# Substitutions in a minibinder against a Cucujiformia protein-disulfide reductase

The site on this protein-disulfide reductase from Cucujiformia posed a mixed chemical problem. It combined a loop offering backbone hydrogen bonds with helices on which acidic side chains lay beside greasy ones, so a 65-residue minibinder had to accommodate both charge and nonpolar surface. All structures and binding effects described here were computed, not measured.

Target sequence: MKDAEDSVPSVNTAKYLDEKVNIETLVGKHILTKDGQVISVCRHFKAKKILIYFFSAAWAPAIDVIARLKSLYVENLNRNTRMEIIFVSSDTDESTFNQYFAEQGPWCAIPFRSAICDELRWMYGITCLPQIIVIRTDGTVITRKGKDELESLGNNVIVCWAEYIQQ

Starting binder: MKREHSVKIGNVTIYKRDGEFWISPTREFLEIIMRARGLSEEEALAYIVIRYRPQLRDFARRYSQ

This is the structural model for those sequences.
Amino acid sequence: MKDAEDSVPSVNTAKYLDEKVNIETLVGKHILTKDGQVISVCRHFKAKKILIYFFSAAWAPAIDVIARLKSLYVENLNRNTRMEIIFVSSDTDESTFNQYFAEQGPWCAIPFRSAICDELRWMYGITCLPQIIVIRTDGTVITRKGKDELESLGNNVIVCWAEYIQQ
Amino acid sequence: MKREHSVKIGNVTIYKRDGEFWISPTREFLEIIMRARGLSEEEALAYIVIRYRPQLRDFARRYSQ
């Protein structure tokens, strides 16, 4: 029996060469703020050039990674490097999600159980947690090894990732 | 005609055919996008082209001859 892979749809890319990625493409239409509000993403991410996806869940040991991300967040503000962090949760219990997000820094999350989280995990091949994927806001991948780079370079990693803003 | 210069990037394949560039998601990934975004199949395919444009641009630069 032929499976769907033999008849998988293809699309000629010429139709769309001039269209651009927007922030809703990258994170969905809504984000959860640190104070518990679900707001439209379009207002929140103006002027950002670098997006840092933090893929995690409460059951994944990430205390050291979170501490490094908090430090990086402060460095980003001090340098005005136009980076933003967003938590992409694999938690399946809302109380657990809320408690774990409360322990993180002052960044945003994709709302609990949004199907956007599933899409992003598939898009970037997320098979273990935690992981950090860093992209430009035009969709270009800066690194798939953001966790390792942050661990190795500390706050100095912001210089490496920021080089992609100049391009 | 046959595909030329096929490259798999996770759940999509980018290739050249008949002088043009094409992208093909796995069925599973396409359906995840349709569900996550509330899109028809045609709209999800357009979304994939837009979302993968940096990779498509790099591929076209390499294999445009």

The binder's third strand paired with target V11 and T13. Its first helix faced target A115 to M123, and its second ran past target Y16, E19 and T25. Each round was compared with the reference, the best design up to that point.

Round 1. R37H+R51D was predicted to be very harmful, leaving no reliable pose. Binder R37 had formed a salt bridge with target E119 and hydrogen-bonded to the backbone of E24 and T25, while binder R51 had hydrogen-bonded to target Y53 and Y124. Losing both positive charges near an acidic surface was a plausible cause, though their effects could not be separated.

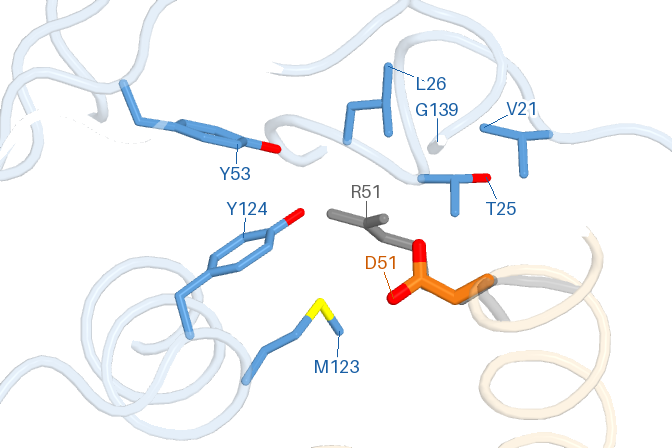
R51D, with the variant laid onto the earlier pose, near target T25, Y53, M123 and Y124 (old side chain gray, new one orange, target residues blue). The close-ups each come from a single predicted structure, whose polar contacts are dashed; a bond that most other predictions lack is treated as absent in the text.

Round 2. A36T+L45M+A46S underperformed badly in silico. The original residues had lain against target A115 and I116, P9 and V11, and Y16, respectively. Hydroxyl groups may have suited these nonpolar contacts poorly, but no dependable complex emerged to show it.

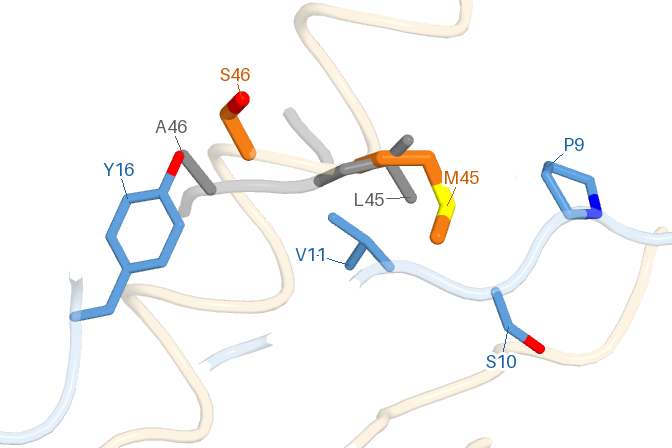
L45M and A46S with target P9, S10, V11 and Y16.

Round 3. R37Q alone made the modelled interaction far weaker, and the binder had no convincing placement. Glutamine can donate hydrogen bonds but is shorter and neutral, suggesting that bridging target E119 and the E24–T25 backbone took arginine's reach and charge.

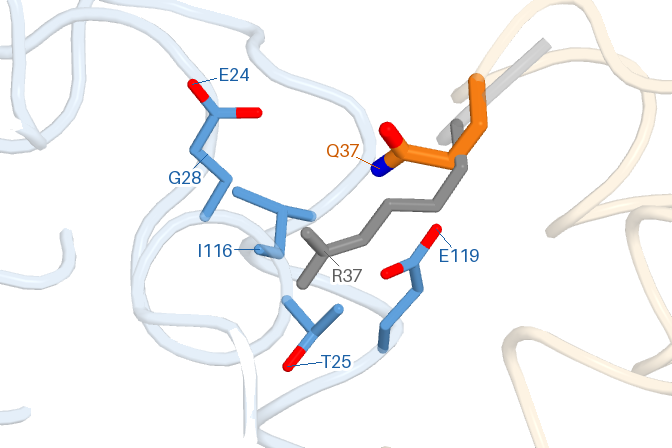
R37Q with target E24, T25, I116 and E119.

Round 4. W22Y was predicted to be harmless but brought no gain. Tyrosine still covered target V11 and N12, although it lost S10, and binder R27 left target P9. The smaller ring apparently sufficed, but was not adopted.

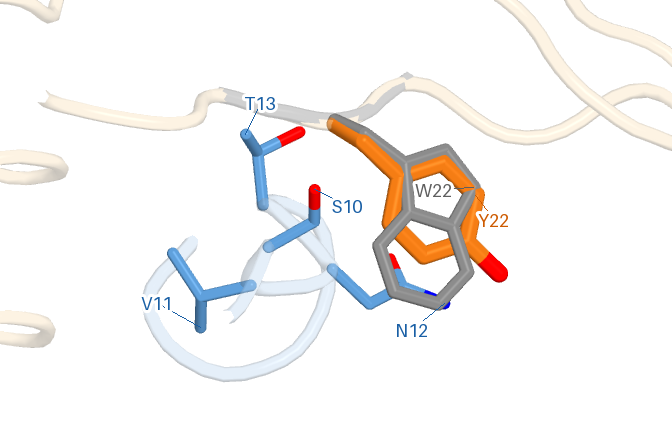
W22Y with target S10 to T13.

Round 5. With I32L+A36I, the modelled interaction got much weaker. Binder L32 kept target W122 but lost D118 and E119, and I36 traded target I116 for E119. Binder S24 also lost its hydrogen bonds to target P9 and S10. Extra bulk at position 36 may have unseated the helix, though either substitution could have contributed.

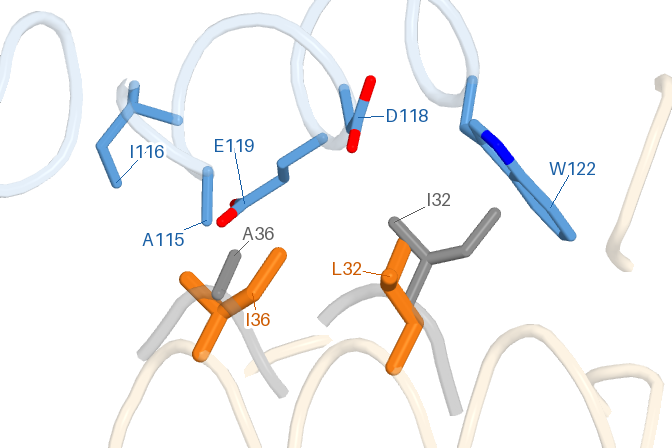
A36I and I32L with target A115, I116, D118, E119 and W122.

Round 6. T26E+A36P+E41D was predicted to be severely harmful and gave no trustworthy pose. Binder T26 and E41 had only grazed target V8 and P9. Proline was the likeliest suspect, since it could distort the helix where A36 had met target A115 and I116.

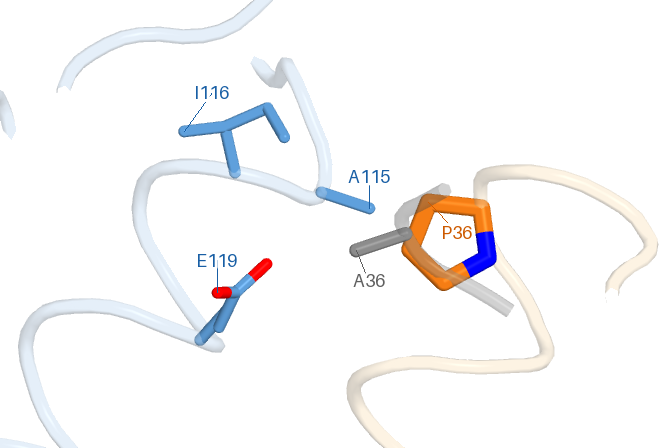
A36P, with the variant laid onto the earlier pose, near target A115, I116 and E119.

Round 7. W22V+I23Y underperformed the reference in silico. Binder Y23 preserved the backbone pairing with target V11, but V22 touched only S10, giving up V11 and N12. Nearby hydrogen bonds to target S10 and T13 also disappeared. Valine may have been too small to cover the loop.

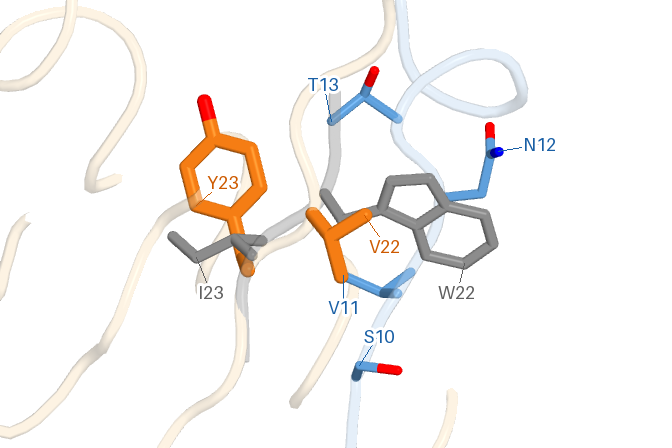
I23Y and W22V with target S10 to T13.

Round 8. Y15V+A46T+R53K weakened the modelled interaction. Valine could not replace binder Y15's hydrogen bond to target S10, while T46 stayed against target Y16. Binder K53 bonded to the backbone of target L17 and E19 instead of Y16 and E19. The salt bridge from binder R35 to target D118 also broke, so the cost may have been shared.

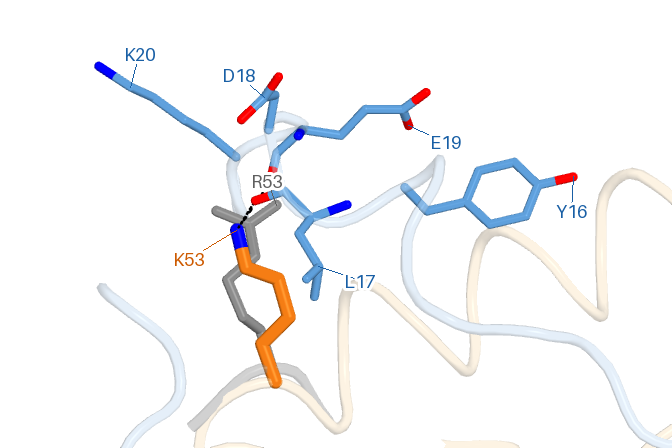
R53K with target Y16 to K20.

Round 9. A36R+P54S fell far below the reference in silico. The binder shifted: R36 left target A115 and I116 and merely brushed K145 and E149, while S54 left target T140. Binder N11 lost target W122 as well. Arginine probably did not fit the space alanine had occupied.

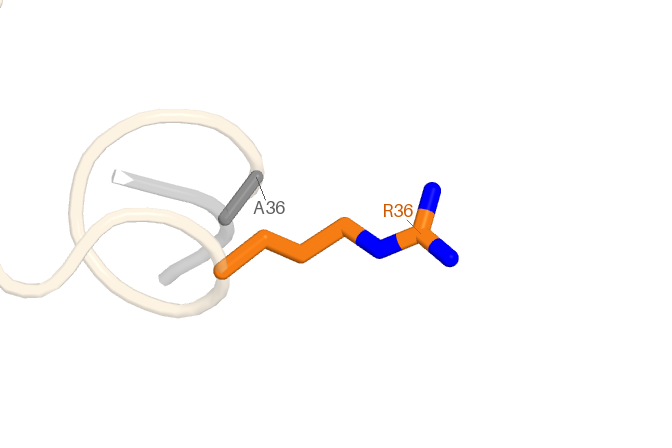
A36R, with the old binder laid onto the new pose and no target residue near enough to draw.

Round 10. N11Y+L56I was predicted to be helpful and became the reference. Binder Y11 gave up asparagine's hydrogen bond to the backbone of target W122 but remained against that residue, perhaps benefiting from a broader aromatic surface. Binder I56 still met target T13, and binder Y47 gained target M123 while losing its hydrogen bond to T25. Neither substitution could be credited alone.

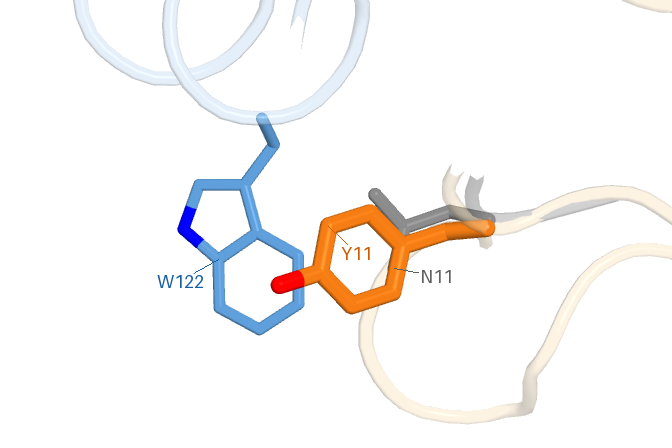
N11Y with target W122.

Round 11. E41D+R51V+R53V was predicted to be harmful. Binder V51 touched target M123 and Y124 but lacked arginine's hydrogen bonds to target Y53 and Y124. Binder V53 lay against target L17 without bonding to the Y16 and E19 backbone, and D41 had no lasting contact. The new nonpolar contacts apparently did not repay the lost polar ones.

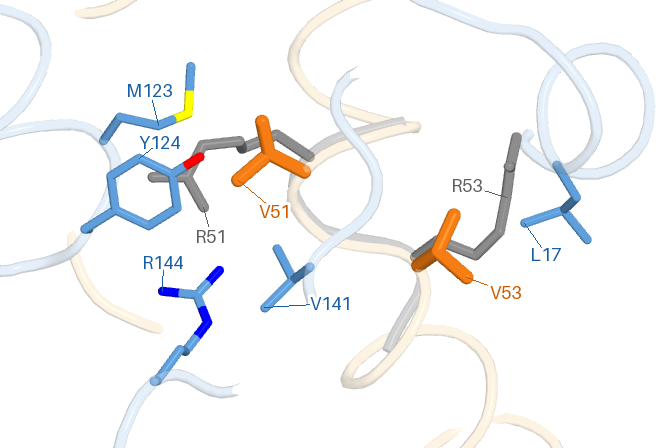
R51V and R53V, with the old binder laid onto the new pose, near target L17, M123, Y124 and R144.

Round 12. Y11W+R51L+I56L left the modelled interaction much weaker, with no credible pose. Leucine could not supply binder R51's hydrogen bonds, but valine had retained a pose there, so that loss alone seemed insufficient. Position 56 simply reverted to its starting residue, leaving leucine's shape at 51 or a larger ring beside target W122 as possible causes.

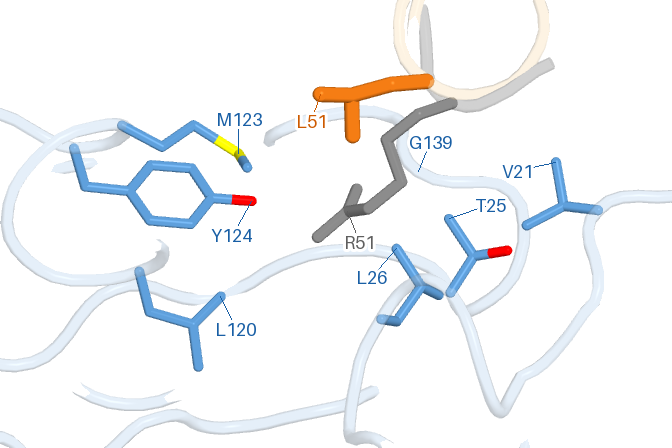
R51L with target L26, M123 and Y124.

Round 13. V49A outperformed the reference in silico and replaced it. Alanine kept target Y16 but released V11 and T13, while binder I50 gained Y16 and binder Y15 and E41 came against target S10 and P9. Other contacts lapsed, so the explanation was uncertain, but the smaller side chain may have let the helix settle better.

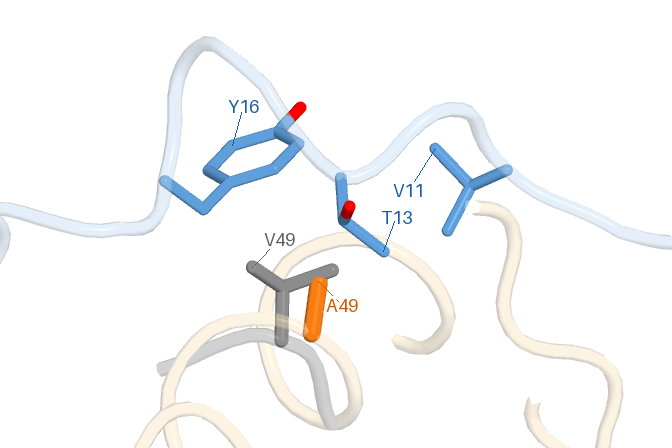
V49A with target V11, T13 and Y16.

Round 14. I23L+P54N+A60I strengthened the modelled interaction, and all three were carried forward. Binder L23 kept the strand pairing and moved its side-chain contact from target T13 to V11. Binder N54 hydrogen-bonded to target T140, which proline had only skimmed, and I60 reached target L17, which alanine had not. Any of these could have offset the contacts lost from binder Y15 and E41.

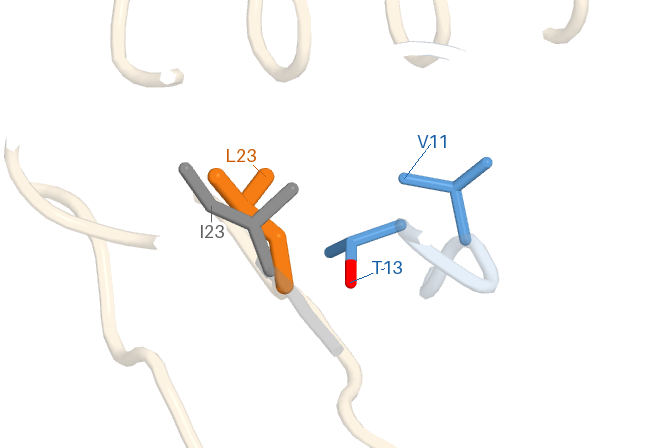
I23L with target V11 and T13.

Round 15. F29Y+R35A was predicted to be very harmful. Binder F29 had nestled against target W122 and M123, whereas tyrosine hardly reached M123, and A35 abolished the salt bridge to target D118. A hydroxyl in a greasy spot and the missing charge were both plausible causes.

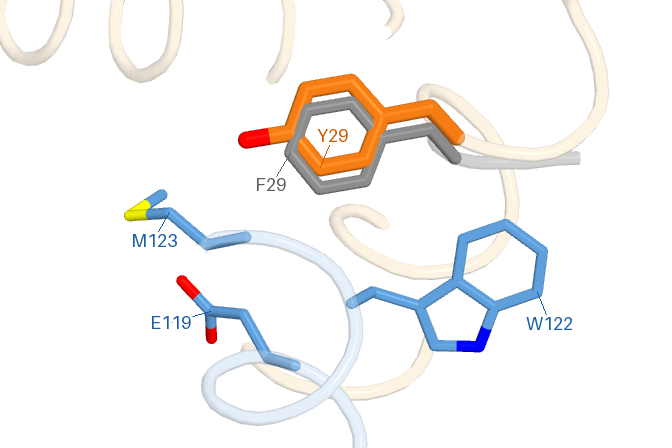
F29Y with target E119, W122 and M123.

Round 16. I33H+R37N trailed the reference by a wide margin in silico, and no reliable complex formed. Binder I33 had rested on target E119, the salt-bridge partner of binder R37. Given round 3, a short neutral amide at 37 probably sufficed to explain the result, leaving histidine's effect unknown.

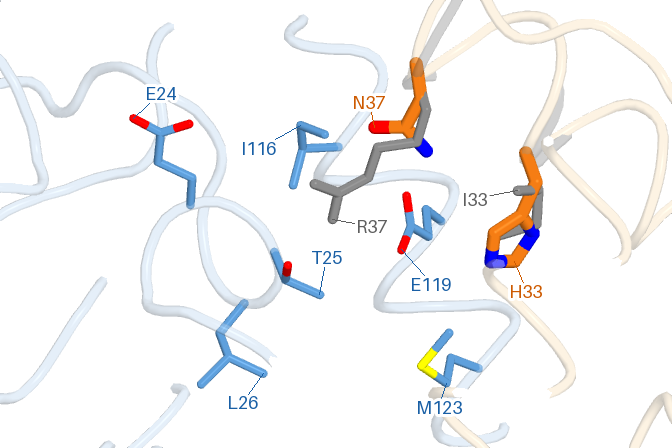
R37N and I33H, with the variant laid onto the earlier pose, near target E24, T25, I116 and E119.

Round 17. R37F made the modelled interaction far weaker, without a well-defined pose. A ring might have covered target T25 and I116, but could provide neither the backbone hydrogen bonds nor the charge for E119. Bulk was apparently no replacement for that chemistry.

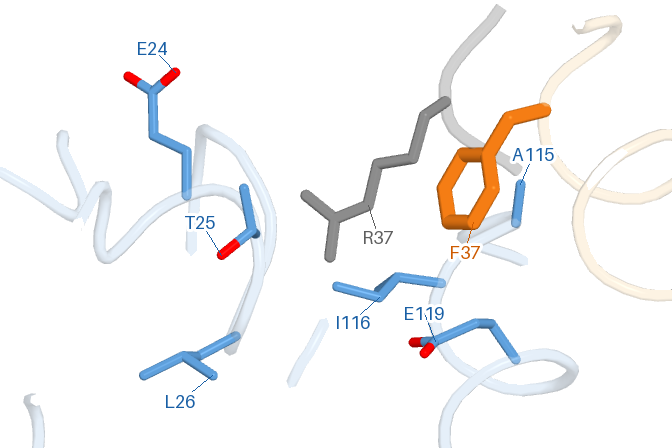
R37F with target E24, T25, I116 and E119.

Round 18. R3H+E41D was predicted to be neutral, and the reference stood. Binder R3 had grazed target E5 and V8, and E41 had grazed target P9. Neither replacement made a persistent contact, suggesting that these peripheral positions contributed little.

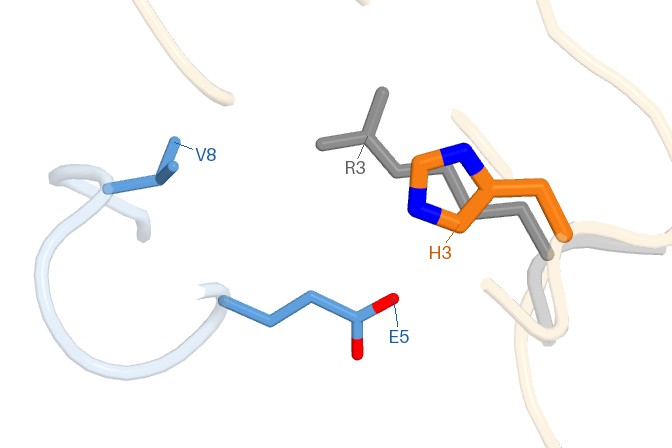
R3H with target E5 and V8.

The best design came from round 14 and carried N11Y+I23L+V49A+P54N+L56I+A60I. It far outperformed the starting binder in silico, with a confidently predicted interface.

Final binder: MKREHSVKIGYVTIYKRDGEFWLSPTREFLEIIMRARGLSEEEALAYIAIRYRNQIRDFIRRYSQ

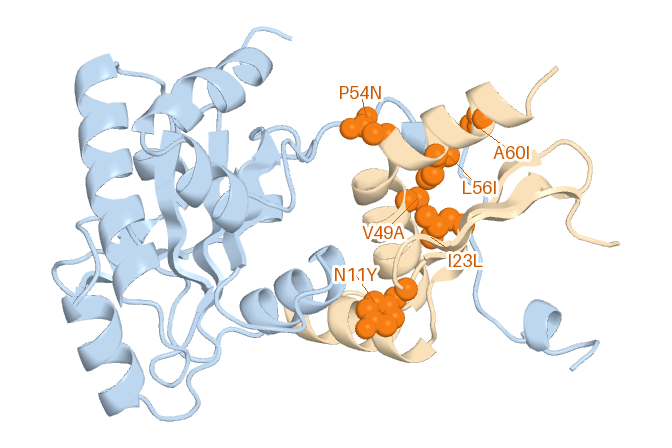
The final complex, with the target pale blue, the binder pale orange and side chains that differ from the start as orange spheres.

The predictions most clearly favored arginine at binder position 37, linking target E119 to the E24–T25 backbone; every replacement tried lost the pose. They also favored alanine at 49, against target Y16. Every design retained paired binder F21 and position 23 with the backbone of target T13 and V11, and either tryptophan or tyrosine served at 22.

On evidence from combined substitutions, the predictions favored alanine at binder 36 beside target A115, and F29, I32 and Y11 around target W122. Arginines suited binder 35, 51 and 53, facing target D118, E119 and nearby backbone oxygens. The second helix fared well with a hydrogen-bonding residue at 54 for target T140 and aliphatic residues at 56 and 60 for target L17. The changes to avoid, on these predictions, were removing the interface arginines, putting anything larger than alanine at 36, and adding polarity against target W122 and M123.